# Side-chain changes in a minibinder for peptide-methionine (S)-S-oxide reductase

The target is peptide-methionine (S)-S-oxide reductase from Cytophagales.

Target sequence: MNIGLGGGCHWCTEGIFQSLKGVTKVDQGWISGEIPHENYSEAILIEFDENIISLDTIIEIHLLTHSSEAAHSFRNKYRSAIYFFDEEQFQSVTHILIKLSEKFKKKFITRAIRFKDFKLNKADQLDYFYTRPEAPFCETYIIPKIKMLINSHSDVINTKALNVIDNYC

Starting binder: GPPILSPAELFDLFLQIKAEFEDEPLSGGELDKLFEAIRAAARYTKLSPKELVPMFREFIRKLRQ

The two are predicted to dock like this:
Amino acid sequence: MNIGLGGGCHWCTEGIFQSLKGVTKVDQGWISGEIPHENYSEAILIEFDENIISLDTIIEIHLLTHSSEAAHSFRNKYRSAIYFFDEEQFQSVTHILIKLSEKFKKKFITRAIRFKDFKLNKADQLDYFYTRPEAPFCETYIIPKIKMLINSHSDVINTKALNVIDNYC
Amino acid sequence: GPPILSPAELFDLFLQIKAEFEDEPLSGGELDKLFEAIRAAARYTKLSPKELVPMFREFIRKLRQ
């Protein structure tokens, strides 16, 4: 299944989703959505195997790993969104967001937005976390999120993520 | 001493400044240096993100020389 994810720095989102079992492709860049969300905003586009990791888990991890409750003036560049491609996905994403809002007793600003276009980042700017895990930005903002997921979602954390945490922490 | 931003405040400042480089994508190494420069500046200035952007554009330009 393909889905888009926005809501924070695409470096963070890329590293988080590259750390998950069943996520087979992570493209890091910018997504444009259906009006009024046509401006390009930092995001990733992922492919995942629903037999290994569910859409429910994908969305939950996204909500837990970005500021999904906060409305900020710079949200046009870091739009909090799940980008869907068809009506079936729209229904699923909408249902899951409602369910997770009830589960966590939180009002999320994250919205289901119809995908329009994706711009891939330059090749030398991809795979930031896994090429630079020791960078101070990674230590401060990415590694703690992966550690949290190891504790809360251990069944979907891949061996690459476990190795990095063991070697650099 | 000067006030130190929390990790969350620094992250928000970084994101606000980084958003101004959308048309001028940065390498991972450039982003690391930008983050450290923003962290250092945030300890000693009250300038807004918008006021700081020209300074950081010049910083990146010099890195690329």
């Amino acid at each position: 299944m393909n889905i888009g994810l926005g809501g924070g720095c695409h470096w963070c989102t890329e590293g988080i989703f590259q750390s998950l079992k069943g996520v087979t492709k992570v493209d890091q860049g910018w997504i444009s959505g259906e009006i009024p969300h046509e401006n390009y905003s930092e995001a990733i586009l992922i492919e995942f195997d629903e037999n290994i990791i569910s859409l429910d888990t994908i969305i939950e991890i996204h909500l837990l790993t970005h500021s999904s409750e906060a409305a900020h003036s710079f949200r046009n560049k870091y739009r909090s969104a799940i980008y869907f491609f068809d009506e079936e996905q729209f229904q699923s994403v909408t249902h899951i967001l409602i369910k997770l809002s009830e589960k966590f007793k939180k009002k999320f600003i994250t919205r289901a937005i119809r995908f329009k276009d994706f711009k891939l980042n330059k090749a030398d700017q991809l795979d930031y976390f896994y090429t630079r895990p020791e960078a101070p930005f990674c230590e401060t903002y990415i590694i703690p999120k992966i550690k949290m997921l190891i504790n809360s979602h251990s069944d979907v954390i891949n061996t690459k993520a476990l190795n990095v945490i063991d070697n650099y922490c | 001493g000067p006030p130190i931003l929390s990790p969350a405040e620094l992250f928000d400042l970084f994101l606000q400044i980084k958003a101004e480089f959308e048309d001028e994508p940065l390498s991972g190494g450039e982003l690391d240096k930008l983050f450290e420069a923003i962290r250092a500046a945030a300890r000693y200035t009250k300038l807004s993100p918008k006021e700081l952007v020209p300074m950081f554009r010049e910083f990146i330009r010099k890195l690329r020389q």

All structures and outcomes here are model predictions, and none has been checked by experiment.

## G28A and F35H

The mutant with binder changes G28A and F35H underperformed the starting design in silico. On the second helix, A28 packed against target Y128 and R132, which glycine had only grazed. H35 kept the phenylalanine's contacts with target P136, F137 and Y141 and added hydrogen bonds to T140 and the P136 backbone. These may not have repaid the cost of burying a polar ring, though neither change was isolated.

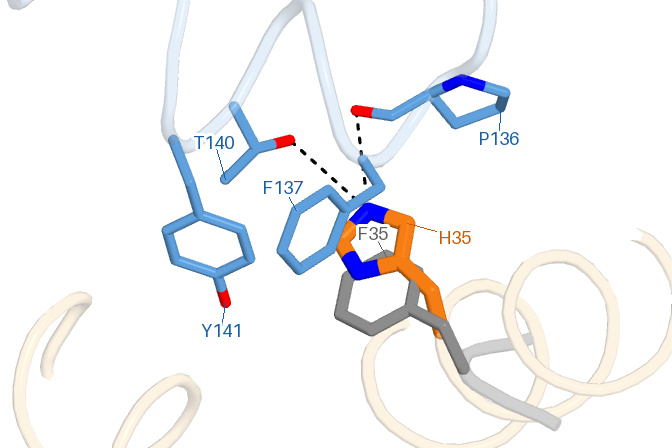
F35H beside target P136, F137, T140 and Y141, with the old side chain gray, the new one orange and target residues blue. Only one of the repeated predictions is pictured each time, with dashes for its possible hydrogen bonds; a bond that most other predictions lack is treated as absent in the text.

## L15M and G28A

Pairing L15M with G28A outperformed the starting design in silico. On the first helix, M15 retained leucine's contacts with target C9, F74 and Y78 and also reached G8, plausibly because methionine is longer and more flexible. A28 leaned on target Y128 and formed a backbone hydrogen bond with D124. Either change could have helped, and this mutant became the parent, the design on which the next changes were made.

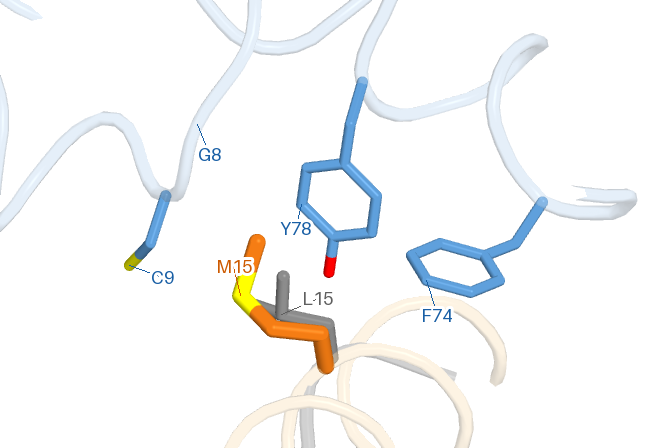
L15M among target G8, C9, F74 and Y78.

## F11L and F35H

F11L with F35H underperformed the parent in silico. The smaller L11, on the first helix, stayed against target F137 and Y141 but lost C12 and the backbone hydrogen bond to Y141. H35 donated or accepted a hydrogen bond with Y141, while binder P7 lost its own. Both changes removed a phenyl ring from the same hydrophobic patch, which may have weakened the packing.

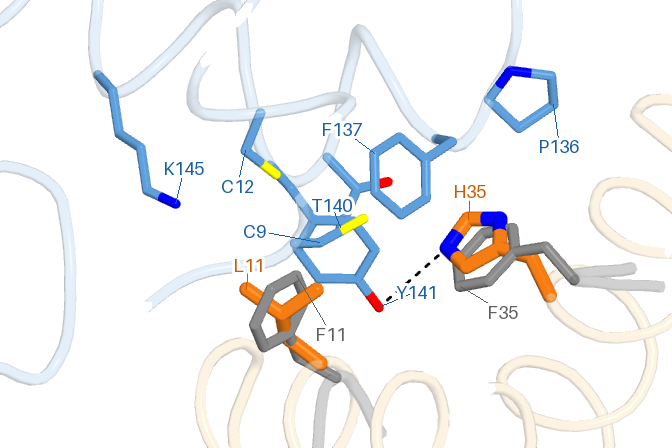
F11L and F35H near target C12, P136, F137 and Y141.

## A19F and F35H

The A19F and F35H mutant underperformed by a wide margin in silico. It could not be placed reliably on the target, leaving no new contacts to interpret. In the parent, A19 lay against target K77 and Y78, so a phenyl ring may simply have been too large there.

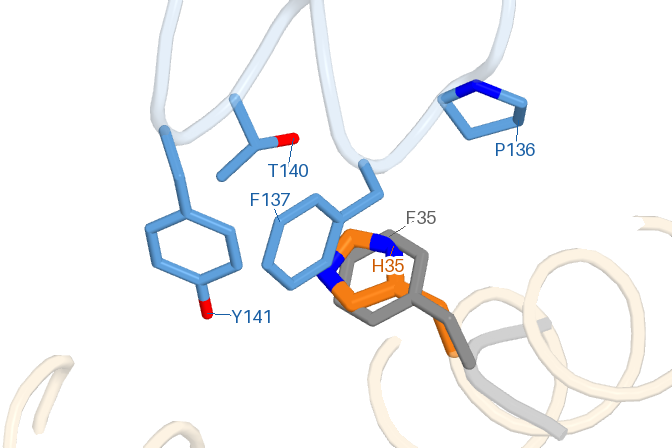
F35H with target P136, F137, T140 and Y141.

## L10I and D23P

With L10I and D23P, the mutant outperformed the parent in silico and replaced it. Position 10 only brushed target Y141, before and after. In the loop between the first two helices, D23 had made no lasting contact, whereas P23 packed against target W30, Y40 and K119 and hydrogen-bonded to K119 through the backbone. Nearby, binder K18 gained a hydrogen bond to target H10, though binder E22 lost its salt bridge to K77. Proline suits aromatic surfaces and stiffens loops, making it the likelier contributor, but it was not tried alone.

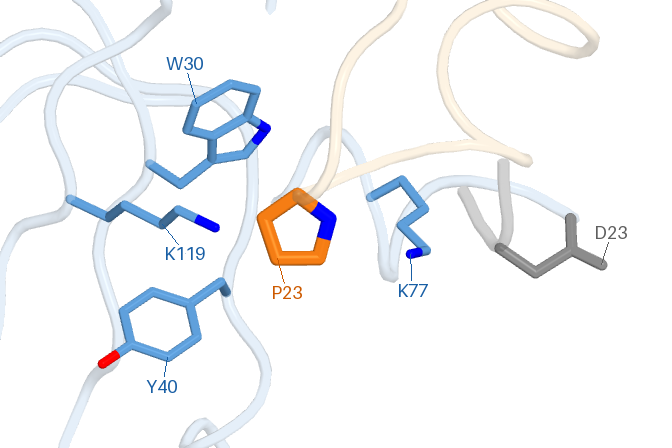
D23P near target W30, Y40 and K119, with the old binder laid onto the new pose.

## F14S and S27R

F14S combined with S27R underperformed in silico. F14 had rested on target W11 and F137, and the small, polar serine held on to neither. In the loop, R27 skimmed the target much as serine had, forming no salt bridge with nearby D124. The lost aromatic packing seems the simplest explanation.

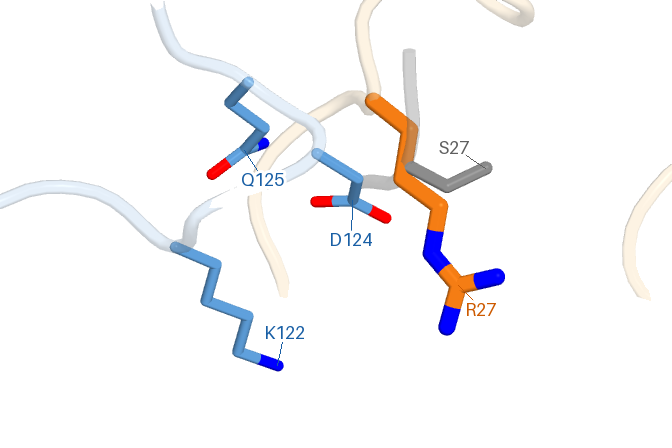
S27R near target K122, D124 and Q125.

## Q16E and R39M

In silico, Q16E with R39M greatly underperformed the parent. Q16 had packed on target F74, and R39, on the second helix, on P136; neither replacement kept a stable contact. A carboxylate may be less suited than an amide to lying against a phenyl ring, but these peripheral losses do not clearly explain so large a drop.

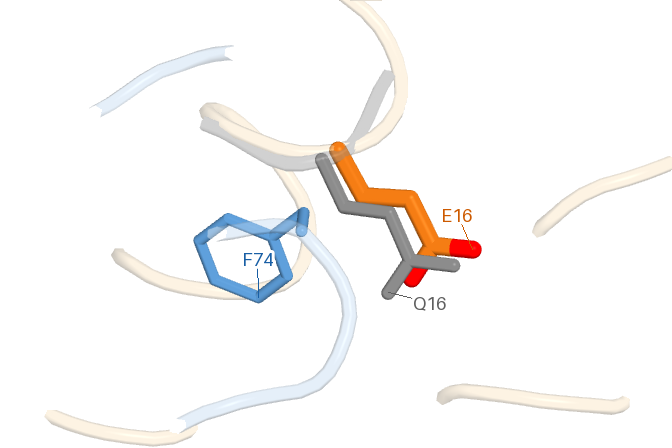
Q16E beside target F74.

## K18L and E22M

The mutant carrying K18L and E22M also underperformed heavily in silico. L18 still touched target W11, but could not reproduce lysine's salt bridge to E42 or its hydrogen bond to H10. M22 lost glutamate's hydrogen bond to target W30 and its backbone bond to K77. Removing the like-charge pairing of binder E22 with target E42 evidently did not compensate, suggesting that this region needs polar partners.

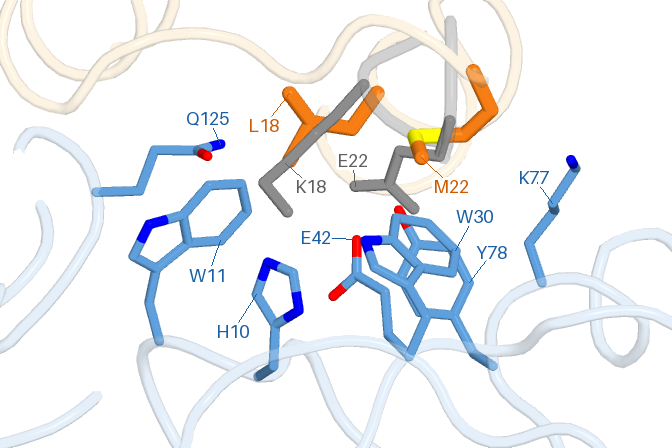
K18L and E22M near target H10, W11, W30, E42 and K77.

## F11L and A19G

F11L together with A19G outperformed the parent in silico and was carried forward. L11 kept target F137 and Y141 while giving up C9 and C12. G19 exchanged alanine's packing on target K77 and Y78 for backbone hydrogen bonds to both. Losing the methyl group may have let the helix approach more closely, consistent with the poor showing of the A19F mutant. Leucine was at least tolerated, although the credit cannot be divided.

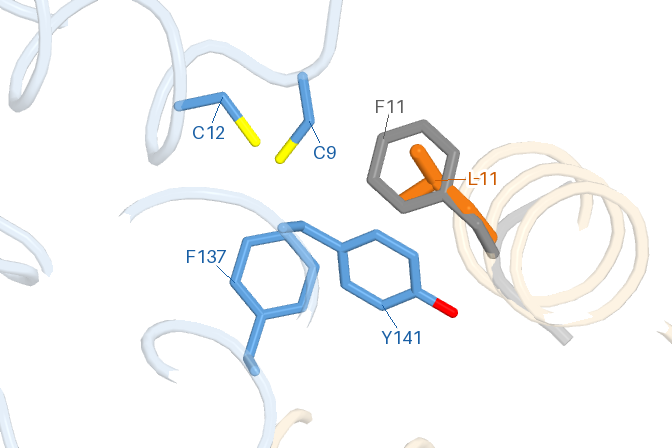
F11L with target C9, C12, F137 and Y141.

## F35H and R39M

Combining F35H and R39M gave a mutant that underperformed in silico. H35 still lay on target P136, F137 and Y141, and M39 on P136, so the local contacts explain little. Farther away, binder K18 lost target W11 and binder G19 lost its bond to K77. Every mutant containing H35 had fallen behind its parent, which suggests that this patch prefers the less polar phenylalanine.

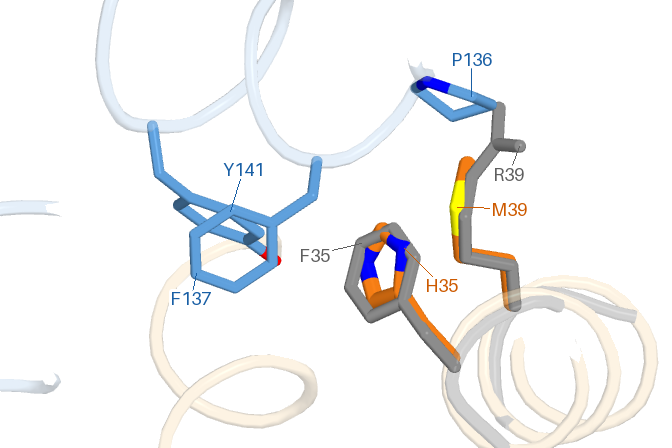
F35H and R39M beside target P136, F137 and Y141.

## P25E and R57K

P25E with R57K underperformed the parent in silico. P25 had packed on target W30 and K122, with a backbone hydrogen bond to K122. Glutamate only grazed that lysine despite its opposite charge, and binder E22 lost its bond to W30. Position 57, on the third helix, made no persistent contact in either form, so a loosened loop is the more plausible cause.

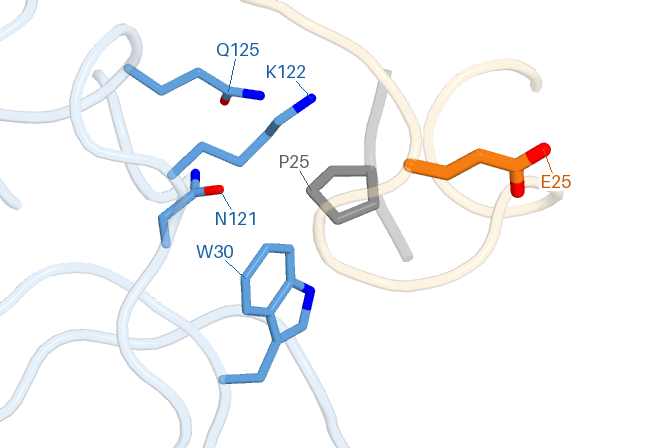
P25E near target W30, N121, K122 and Q125.

## E22D and R39Q

The conservative E22D, paired with R39Q, underperformed in silico. D22 preserved glutamate's contacts with target W30, E42 and K77, including the close approach of like charges at E42. Q39 only brushed target P136 and T140, where arginine had packed on P136. That loss may have mattered, but the contacts give no firm explanation.

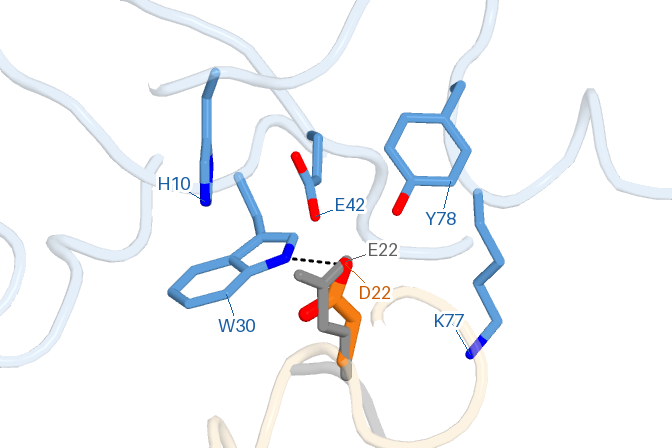
E22D among target H10, W30, E42, K77 and Y78.

## P7W and M15I

P7W and M15I together underperformed severely in silico, and no dependable binding arrangement emerged. P7 had packed on target Y141 and hydrogen-bonded to it through the backbone, while M15 had reached G8, C9, F74 and Y78. Tryptophan's bulk or isoleucine's branching close to the backbone could have disrupted either fit.

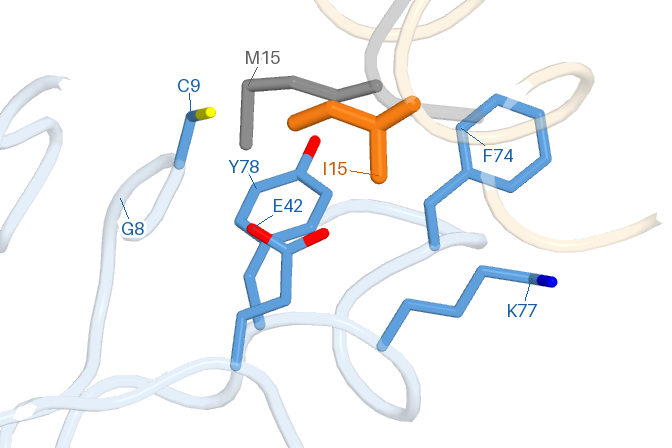
M15I with target G8, C9, F74 and Y78.

## P25E and F35P

The P25E and F35P mutant underperformed the parent by far in silico, with its position on the target left uncertain. Besides removing the loop proline that had lain on target W30 and K122, it took the phenyl ring off P136, F137 and Y141. Proline within the second helix would also be expected to distort it.

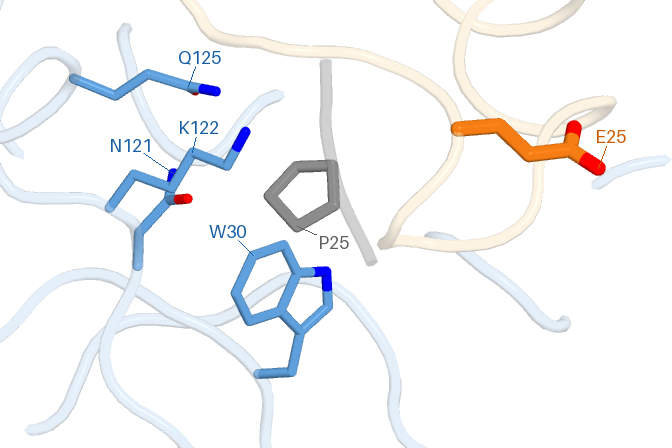
P25E near target W30, K122 and Q125, with the mutant laid onto the earlier design's pose.

## M15P and P23V

M15P with P23V markedly underperformed in silico and yielded no trustworthy complex. Proline at 15 removed the side chain that had reached target G8, C9, F74 and Y78, and probably strained the first helix. Valine at 23 replaced the rigid ring that had rested on target W30 and Y40. Either could account for the decline.

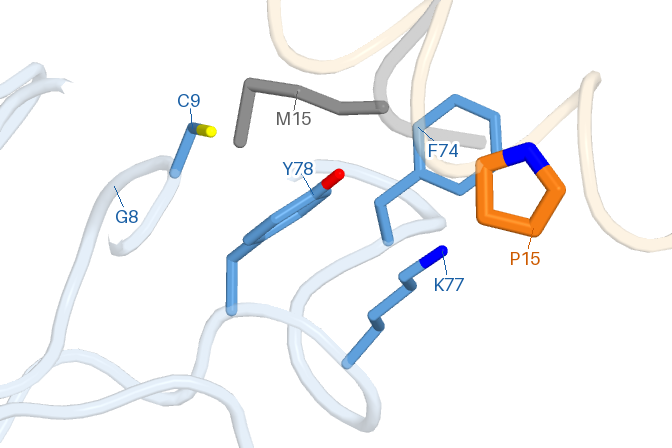
M15P with target G8, C9, F74, K77 and Y78.

## S27V and A28Q

Introducing S27V and A28Q produced a mutant that underperformed in silico. V27 packed on target Q125, which serine had only skimmed. Q28 reached target W11 and Y128 and hydrogen-bonded to Q125, but lost alanine's backbone bond to D124. Binder K18, G19 and E22 also lost contacts with target W11, K77 and W30, respectively, so the larger side chains may have shifted the binder's seating.

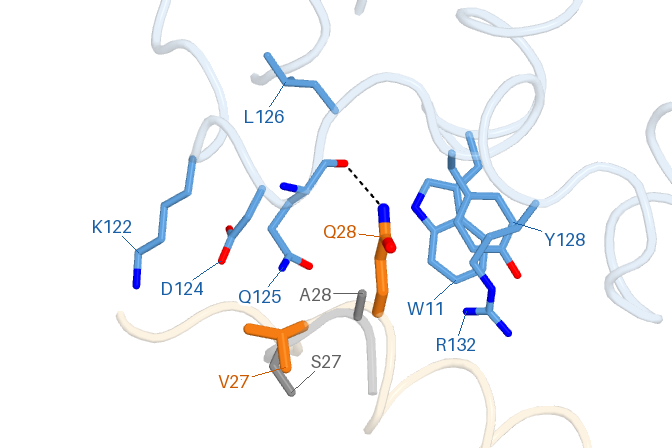
S27V and A28Q near target W11, D124, Q125 and Y128.

## The resulting design

The best design was the mutant that introduced F11L and A19G, which also carried L10I, L15M, D23P and G28A. It greatly outperformed the starting binder in silico, and its interface was predicted with confidence.

Final binder: GPPILSPAEILDLFMQIKGEFEPEPLSAGELDKLFEAIRAAARYTKLSPKELVPMFREFIRKLRQ

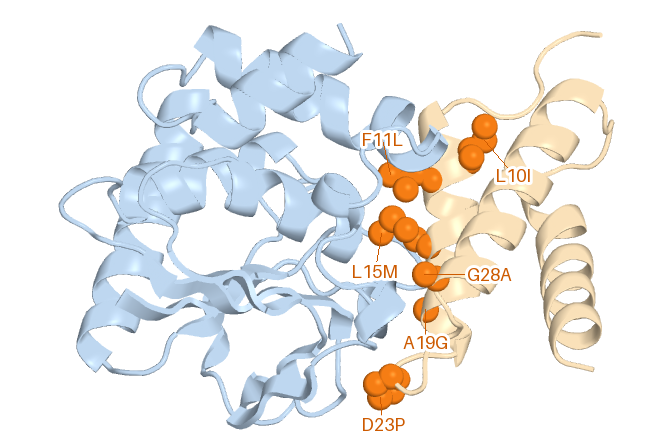
The whole final complex, with the target pale blue, the binder pale orange and side chains that differ from the start shown as orange spheres.

## What this target wants from a binder

The predictions favored hydrophobic side chains over the target's W11, P136, F137 and Y141, supplied by binder P7, L11, F14, L31 and F35. They also favored a flexible methionine at binder position 15, reaching target G8, C9, F74 and Y78, and glycine at 19, close against K77 and Y78.

Polar chemistry was preferred beside these patches, with binder K18 engaging target H10 and E42, and binder E22 bonding to W30. In the loop, prolines at 23 and 25 packed on target W30, and a small alanine at 28 sat against D124 and Q125. Binder Q16 and R39 appeared worth keeping at the edges, on target F74 and P136.

The predictions argued against polar replacements at binder positions 14 and 35, hydrophobic ones at 18 and 22, bulk at 7, 19 or 28, loss of the loop prolines, and new prolines within the helices. Because changes always came in pairs, these position-by-position preferences remain inferences.